# Side-chain substitutions in a minibinder against a Hymenobacter ferredoxin

The target was a ferredoxin from Hymenobacter, possibly a single domain of it, with the sequence: MFSRFPFFMLPRQQHVLNALASCATACDQCTTLGLASLPLQAHLRSFRLSRDCADLCRLAAAFLAREAEHTPHLLRECAELCRACADACTQFDTLQHRACTEACRRGEDACRTAFV

Its binding site comprised two helical stretches and the loop between them. The starting design, a 73-residue minibinder, had the sequence: GNEEERARLEAELARIQAPMRVLFDEIIDLGEEIEENKGGDNEERNRRVAELQKQFAPLAVEQKAVQRKLAAL

The predicted pose of the binder on its target:
């Protein structure tokens, strides 16, 4: 099977895959540990965005790994969601929210620079 | 070896996460209804949220334990 991406993009592809995996894990931990212990109404938006961000990061990683035709479009949307999730999580000072913020910032950057 | 152990732990994690996803979505939906002041009784919605969180919390503990084992591989 021939790669649809230029040969020089392979190290960047792995970087993006790693960033997406880390972001999905951090967002999962933020939502699940947070929902178990934090007041629902005060954190509702961050839980909602983190759940969605983790799902989209996993889907984007799957697309990128198989070089799906619409991967660039999906990464752009993933970058937007990572940005929104990071902005929502930075409002809170829990260990999980800080980890989620950092992972989402790196995920956004990786997604935006995957095909420059 | 580590590949077999990783596969077993990932399967266990998936088994834990499936019911967690269902509970999470129900809790978020109720939270949105409360925020919107949707018709009906928000006191009842809050009681249901608390009930669901009690079911959710032990699953979150199990997930964390399995994730620690995976990280140690």
């Amino acid at each position: 099977m021939f790669s649809r991406f230029p040969f020089f993009m392979l190290p960047r592809q792995q970087h993006v895959l790693n960033a997406l995996a880390s972001c999905a894990t951090a967002c999962d931990q933020c939502t699940t540990l947070g929902l178990a212990s934090l007041p629902l109404q005060a954190h509702l938006r961050s839980f909602r965005l983190s759940r969605d961000c983790a799902d989209l990061c996993r889907l984007a990683a799957a697309f990128l790994a198989r070089e799906a035709e619409h991967t660039p479009h999906l990464l752009r949307e993933c970058a937007e969601l990572c940005r929104a999730c990071a902005d929502a999580c930075t409002q809170f000072d829990t260990l999980q929210h800080r980890a989620c913020t950092e992972a989402c910032r790196r995920g956004e950057d990786a997604c935006r620079t995957a095909f420059v | 070896g580590n590949e077999e152990e990783r596969a077993r732990l990932e399967a266990e994690l998936a088994r834990i996460q499936a019911p967690m996803r269902v509970l999470f979505d129900e809790i978020i939906d109720l939270g949105e209804e409360i925020e919107e002041n949707k018709g009906g009784d928000n006191e009842e919605r809050n009681r249901r949220v608390a009930e669901l969180q009690k079911q959710f919390a032990p699953l979150a503990v199990e997930q964390k334990a399995v994730q620690r084992k995976l990280a140690a591989l």

On the target, one stretch presented Thr31, Thr32, Leu35 and Ala36, the loop carried Leu38 to Gln41, and the other stretch presented Leu44, Phe47, Arg48, Arg51 and Asp55. The binder met this surface with two helices. All structures were predicted, and every binding outcome was computed from their interfaces rather than measured. Each mutant was made from the running best and compared with it.

## Facing the target loop and Thr32

Were the binder to take on Gly31Asn and Glu35Asn, both in its first helix, the predicted result would be essentially no change in binding. Asn31 kept the backbone hydrogen bond that glycine had made to target Gln41, added another to that residue and packed against Leu40 and Leu44, while position 35 remained marginal. Binder Ile27, Ile28 and Ile34 each lost a contact, which may have offset these gains. The starting design was retained.

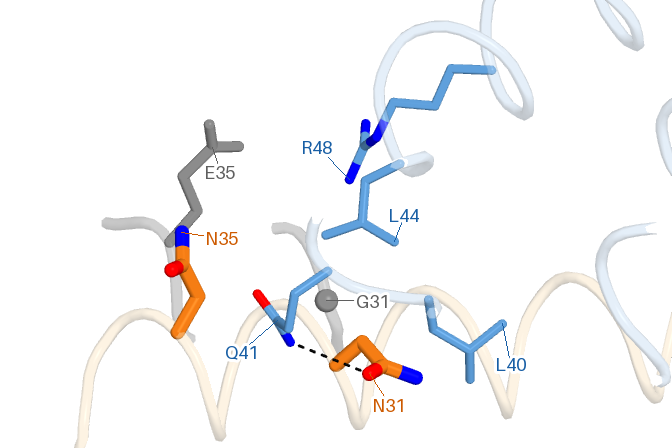
Gly31Asn and Glu35Asn, with old side chains in gray, new ones in orange, and target Leu40, Gln41, Leu44 and Arg48 in blue. Each close-up shows one of several predicted models, with close polar atoms joined by dashes; only those that persist from model to model count as bonds in the text.

The Phe56Trp mutant, altered in the second helix, was predicted to bind better and became the running best. Like phenylalanine, tryptophan lay against target Thr32, Leu35 and Ala36, but its indole nitrogen could also donate a hydrogen bond to the Thr32 backbone. Adding this bond while keeping an aromatic surface probably explained the gain, although binder Glu35 also acquired a hydrogen bond to target Gln41.

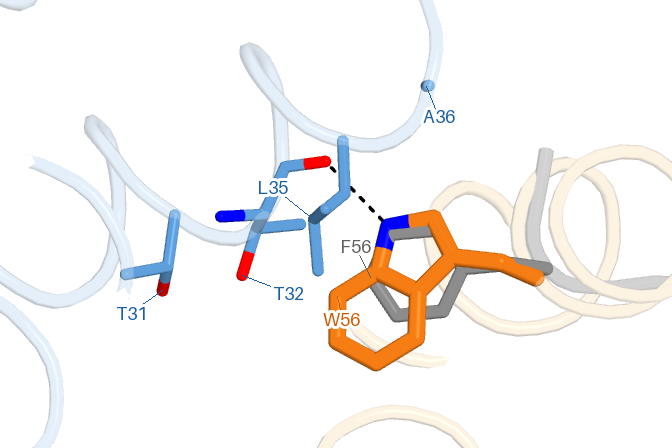
Phe56Trp beside target Thr31, Thr32, Leu35 and Ala36.

After Gly31Gln, the modelled interface was plausibly less stable, and the substitution was discarded. Glutamine reached target Leu40 and Leu44, but the backbone hydrogen bond to Gln41 disappeared. Glycine, lacking a side chain, may have allowed a close approach to the loop that glutamine obstructed.

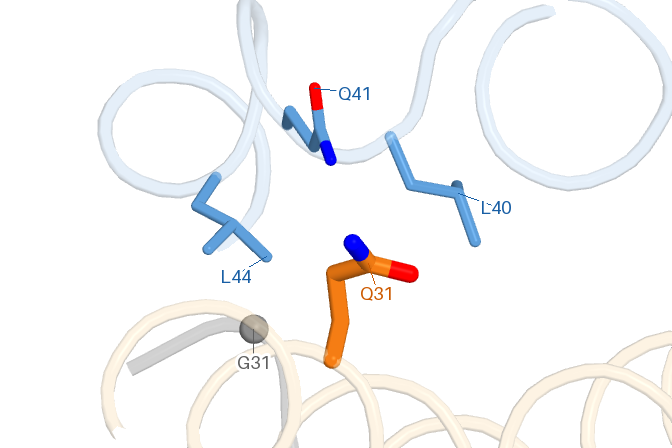
Gly31Gln beside target Leu40, Gln41 and Leu44.

Introducing Met20Asp and Trp56Ile together resulted in a predicted loss of binding, and neither was kept. Met20 had only grazed target Thr32, and aspartate made no lasting contact. Ile56 still met target Leu35 and Ala36 but gave up both packing and hydrogen bonding at Thr32. Removal of the indole was a likely cause, though the two effects could not be separated.

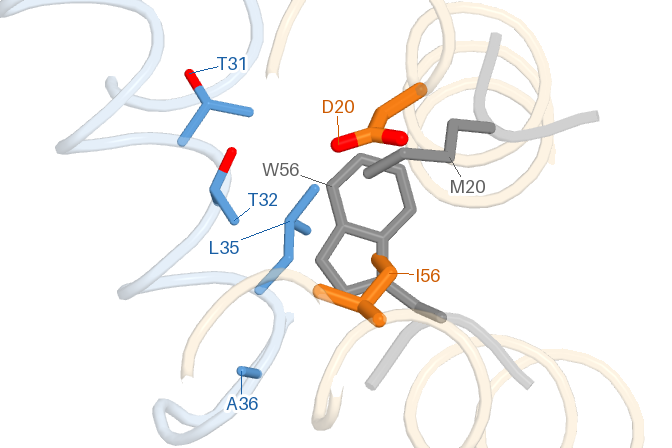
Trp56Ile and Met20Asp with target Thr31, Thr32, Leu35 and Ala36.

The mutant combining Arg21Tyr and Ile27Tyr in the first helix was predicted to bind far worse and was set aside. Arg21 had formed a salt bridge with target Asp55, despite lying near the like charges of Arg51 and Arg58; Tyr21 merely rested against Arg51. Tyr27 extended its position's contacts from target Leu40 to Leu35 and Phe47 as well. The lost charge pair, a bulky ring beside the loop, or both could have been responsible.

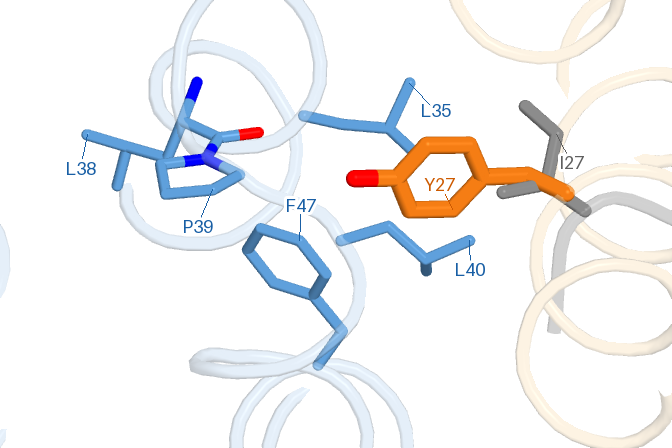
Ile27Tyr with target Leu35, Leu38, Pro39, Leu40 and Phe47.

With Ile27Thr, the computed interface was plausibly as stable as before, and isoleucine stayed. Threonine preserved the packing against target Leu40. Both residues branch at the beta carbon, which suggested that compact shape mattered more here than a wholly nonpolar surface.

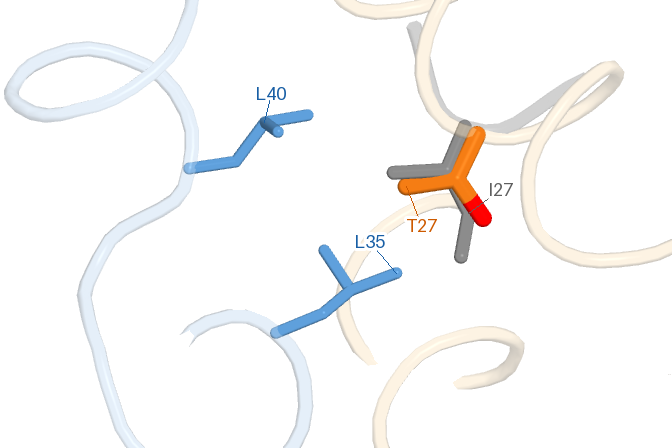
Ile27Thr beside target Leu35 and Leu40.

Were the binder to carry Gly31Met, the expected result would be weaker binding, so glycine was kept. Methionine lay against target Leu40, Gln41 and Leu44, but the backbone hydrogen bond to Gln41 was lost, along with loop contacts from binder Ile27, Ile34 and Glu35. Added hydrophobic surface apparently could not replace them.

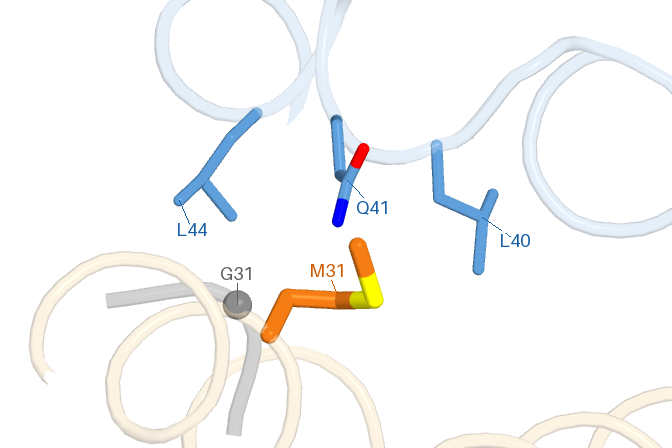
Gly31Met beside target Leu40, Gln41 and Leu44.

The Ala60His mutant, changed in the second helix, was predicted to bind worse and was dropped. Alanine had scarcely reached target Thr32, whereas histidine packed against Thr32 and Leu33. The contacts did not explain the decline, although confining a larger, polar ring may have carried a cost.

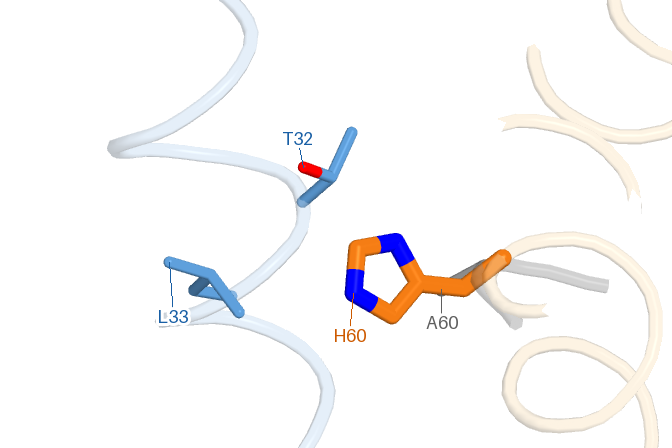
Ala60His beside target Thr32 and Leu33.

Following Gly31His, the predicted interface was plausibly less stable, and the running best stood. Histidine contacted target Leu40, Gln41 and Leu44 but, like glutamine and methionine, forfeited the backbone hydrogen bond to Gln41. Only asparagine, tolerated in the earlier double mutant, had preserved it, pointing to that bond as the important feature of this position.

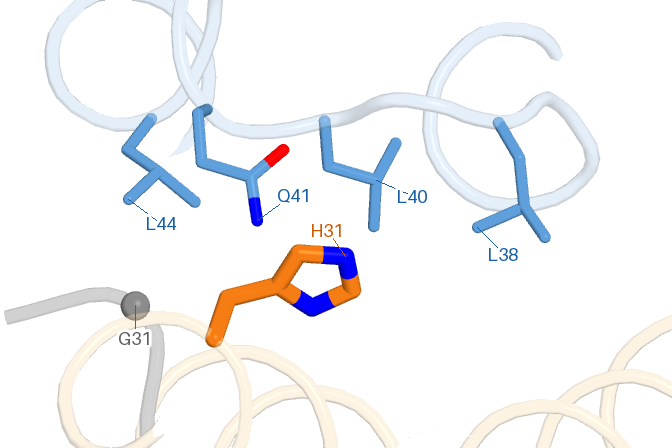
Gly31His with target Leu38, Leu40, Gln41 and Leu44.

## Around target Leu35 and Phe47

Taking on Ile28Leu and Gln53Lys gave the binder a predicted improvement in binding, and both were carried forward. Ile28 had packed against target Leu44 alone, whereas leucine, which branches farther from the backbone, also reached Leu35, Leu40, Phe47 and Arg48. On the second helix, position 53 moved its hydrogen bond from the backbone of target Leu35 to that of Leu38. Binder Asp29 also gained a salt bridge with target Arg48. Broader packing and a bond to the loop could each have helped, but neither substitution was tested alone.

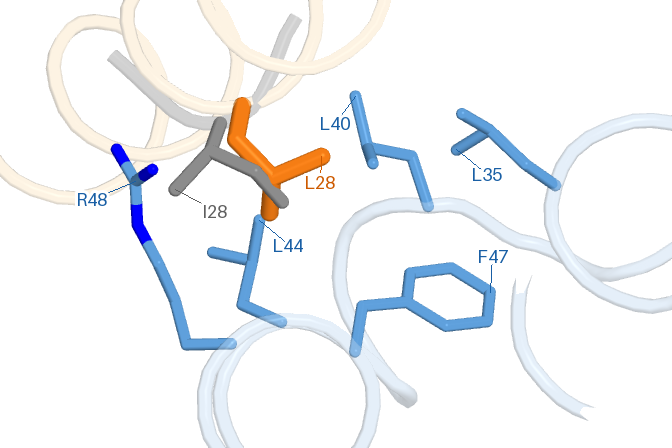
Ile28Leu with target Leu35, Leu40, Leu44, Phe47 and Arg48.

For the Ile27Trp mutant, predicted binding was far worse, and it was rejected. Tryptophan touched the same target residues as isoleucine, Leu35 and Leu40, but binder Gly31 and Glu35 lost their hydrogen bonds to target Gln41, and binder Val49 lost its contact with Leu40. The large ring probably wedged the loop away from the binder.

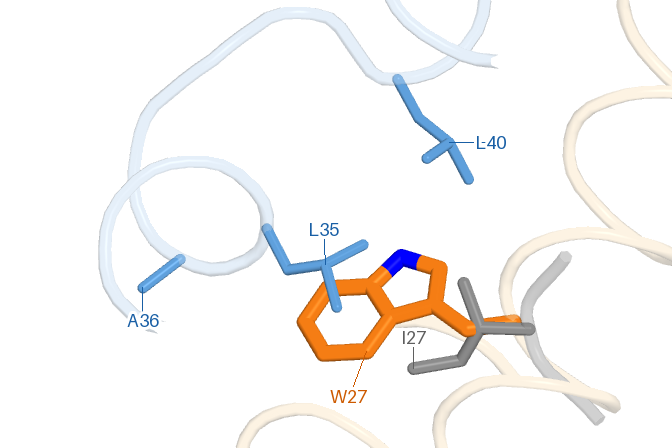
Ile27Trp beside target Leu35, Ala36 and Leu40.

The interface modelled after Ile27Met was plausibly less stable, so isoleucine again remained. Methionine kept the contact with target Leu35 but lost Leu40, which even threonine had held. Taken together, the substitutions here suggested a preference for a short, beta-branched side chain over a flexible or aromatic one.

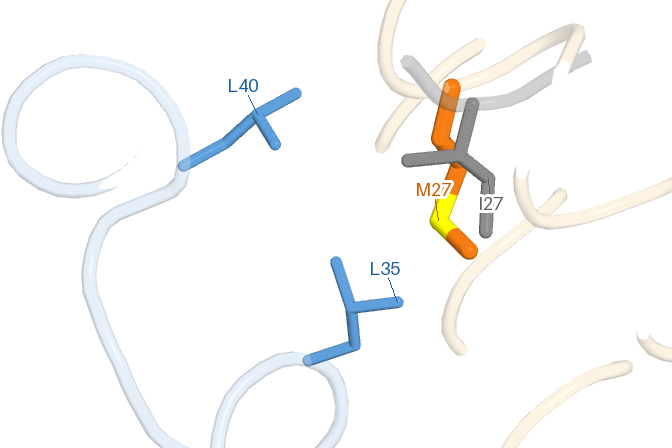
Ile27Met beside target Leu35 and Leu40.

Were the first helix to take on Phe24Leu, the computed result would be improved binding, and this mutant became the running best. Leucine retained target Thr31 and Arg51 and exchanged Phe47 for Leu35. Nearby, binder Leu28 gained target Arg51 while releasing Leu40 and Leu44, and binder Asp29 lost its salt bridge. The smaller aliphatic group may have fitted more comfortably, but these mixed changes offered no simple explanation.

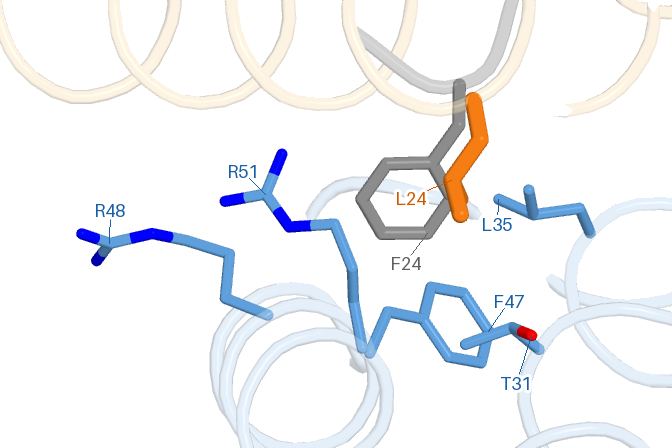
Phe24Leu with target Thr31, Leu35, Phe47, Arg48 and Arg51.

## The target's arginines and exposed backbone

The mutant bearing Glu32Asp and Ala60Glu was expected to bind worse and was not retained. Binder Asp32 preserved the salt bridge with target Arg48, while Glu60 only brushed target Thr32, Leu33 and Ala36. Binder Trp56 lost its hydrogen bond to the target backbone. An unpaired charge one turn from the tryptophan may have been unfavorable, although the shorter acid at position 32 could also have contributed.

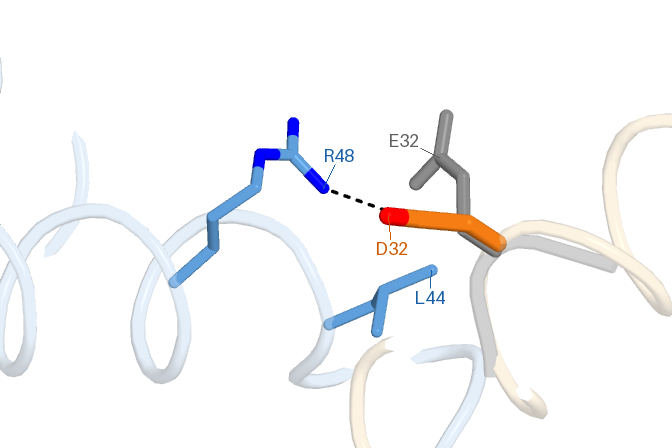
Glu32Asp beside target Leu44 and Arg48.

After Lys53Arg and Glu62Gln, the predicted interface was plausibly as stable as before, and neither was adopted. Arginine kept lysine's hydrogen bond to the backbone of target Leu38 and added one to that of Leu35, with no evident benefit. Position 62 made no persistent target contact in either form.

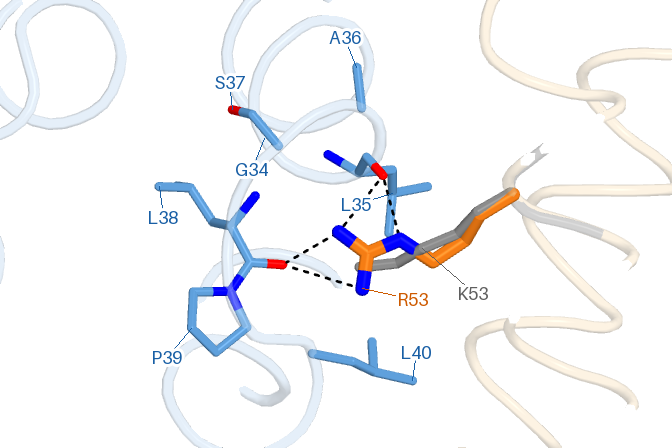
Lys53Arg with target residues Gly34 through Leu40.

Adopting Asp25Glu in the first helix would, by prediction, leave binding about the same, so aspartate stayed. Both acids formed a salt bridge with target Arg51, although binder Leu24 lost its contact with target Thr31 in the mutant. Arginine's flexibility presumably accommodated either length.

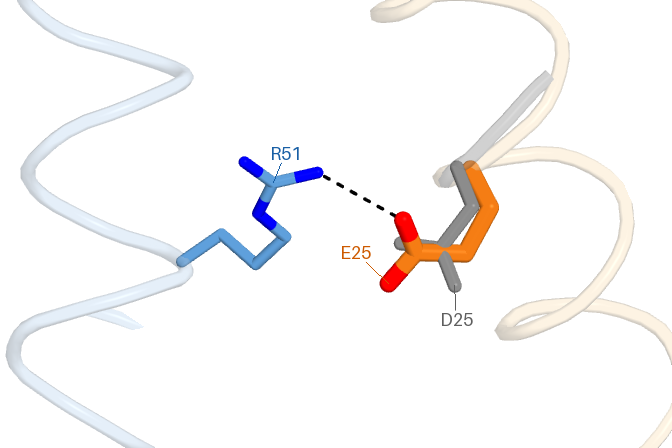
Asp25Glu beside target Arg51.

The Met20Tyr mutant was computed to bind worse and was discarded. Tyrosine formed a hydrogen bond to target Thr32, which methionine had hardly touched. However, binder Trp56 lost its own bond to that residue's backbone, and binder Lys53 switched from the backbone of target Leu38 to that of Leu35. The new bond seemed to come at the expense of a better arrangement along the second helix.

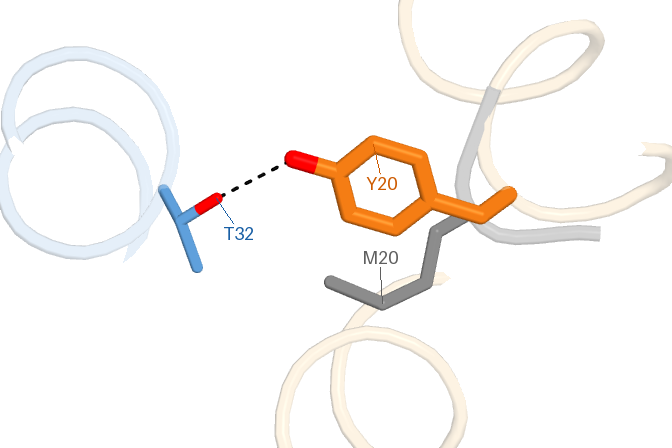
Met20Tyr beside target Thr32.

With Leu24Gln, the modelled interface was plausibly less stable, and leucine was kept. Glutamine still lay against target Leu35 and Arg51 and added a hydrogen bond to the latter, but it lost Thr31. That bond probably did not repay the cost of stripping water from an amide in a partly nonpolar setting.

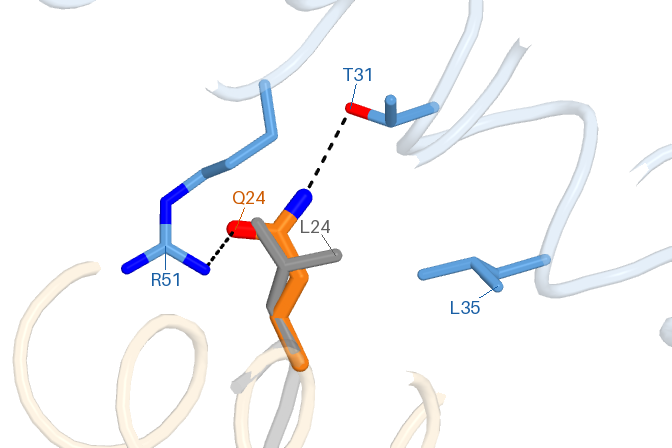
Leu24Gln with target Thr31, Leu35 and Arg51.

Were the binder to take on Lys53Tyr, the predicted result would be a loss of binding, and lysine was therefore retained. Tyrosine packed against target Leu35 but made no hydrogen bond to the Leu38 backbone. Binder Trp56 also lost its bond to target Thr32, and binder Leu24 its contact with Thr31. Glutamine, lysine and arginine had all bonded to the target backbone, suggesting that a flexible donor suited this position better than a rigid ring.

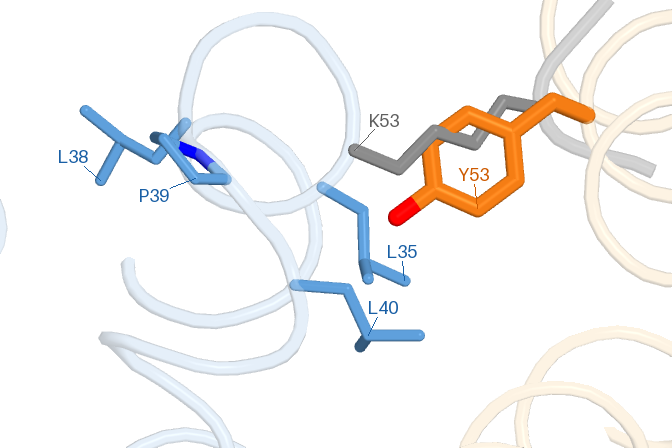
Lys53Tyr with target Leu35, Leu38, Pro39 and Leu40.

## The interface as a whole

The best design overall carried Phe24Leu, Ile28Leu, Gln53Lys and Phe56Trp. It was predicted to bind far better than the starting design, through a confidently modelled interface, and had the sequence: GNEEERARLEAELARIQAPMRVLLDEILDLGEEIEENKGGDNEERNRRVAELKKQWAPLAVEQKAVQRKLAAL

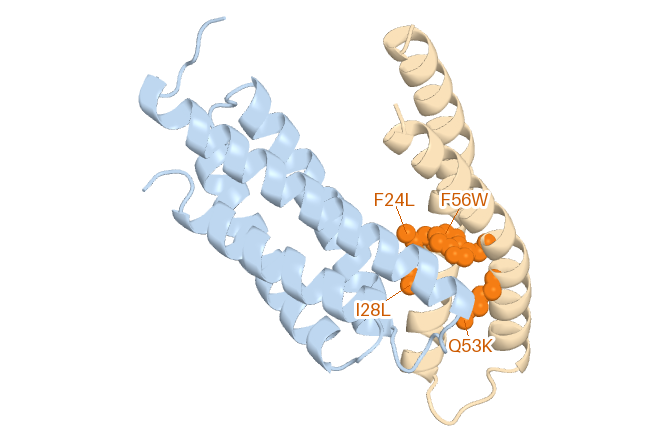
The final complex, with the target in pale blue, the binder in pale orange, and side chains that differ from the start as orange spheres.

On the binder's second helix, the predictions favored tryptophan at position 56, covering target Thr32, Leu35 and Ala36 while bonding to the backbone, and a flexible donor such as lysine or arginine at 53, directed at the backbone of target Leu38. On the first helix, they favored leucine at 24, a compact beta-branched residue at 27 against target Leu40, and glycine at 31, with its backbone bond to target Gln41. Leucine at 28 was favored jointly with Lys53. Binder Arg21, Asp25 and Glu32 complemented target Asp55, Arg51 and Arg48, respectively, with either acid serving at 25.

The predictions disfavored bulky rings or methionine at binder position 27, side chains at 31 that displaced the backbone bond, glutamine at 24, and tyrosine at 20 or 53. Neither mutant that enlarged Ala60 fared well. Additional contacts alone were a poor guide, and predicted binding often fell when they came at the cost of the hydrogen bonds made by binder Gly31 and Trp56.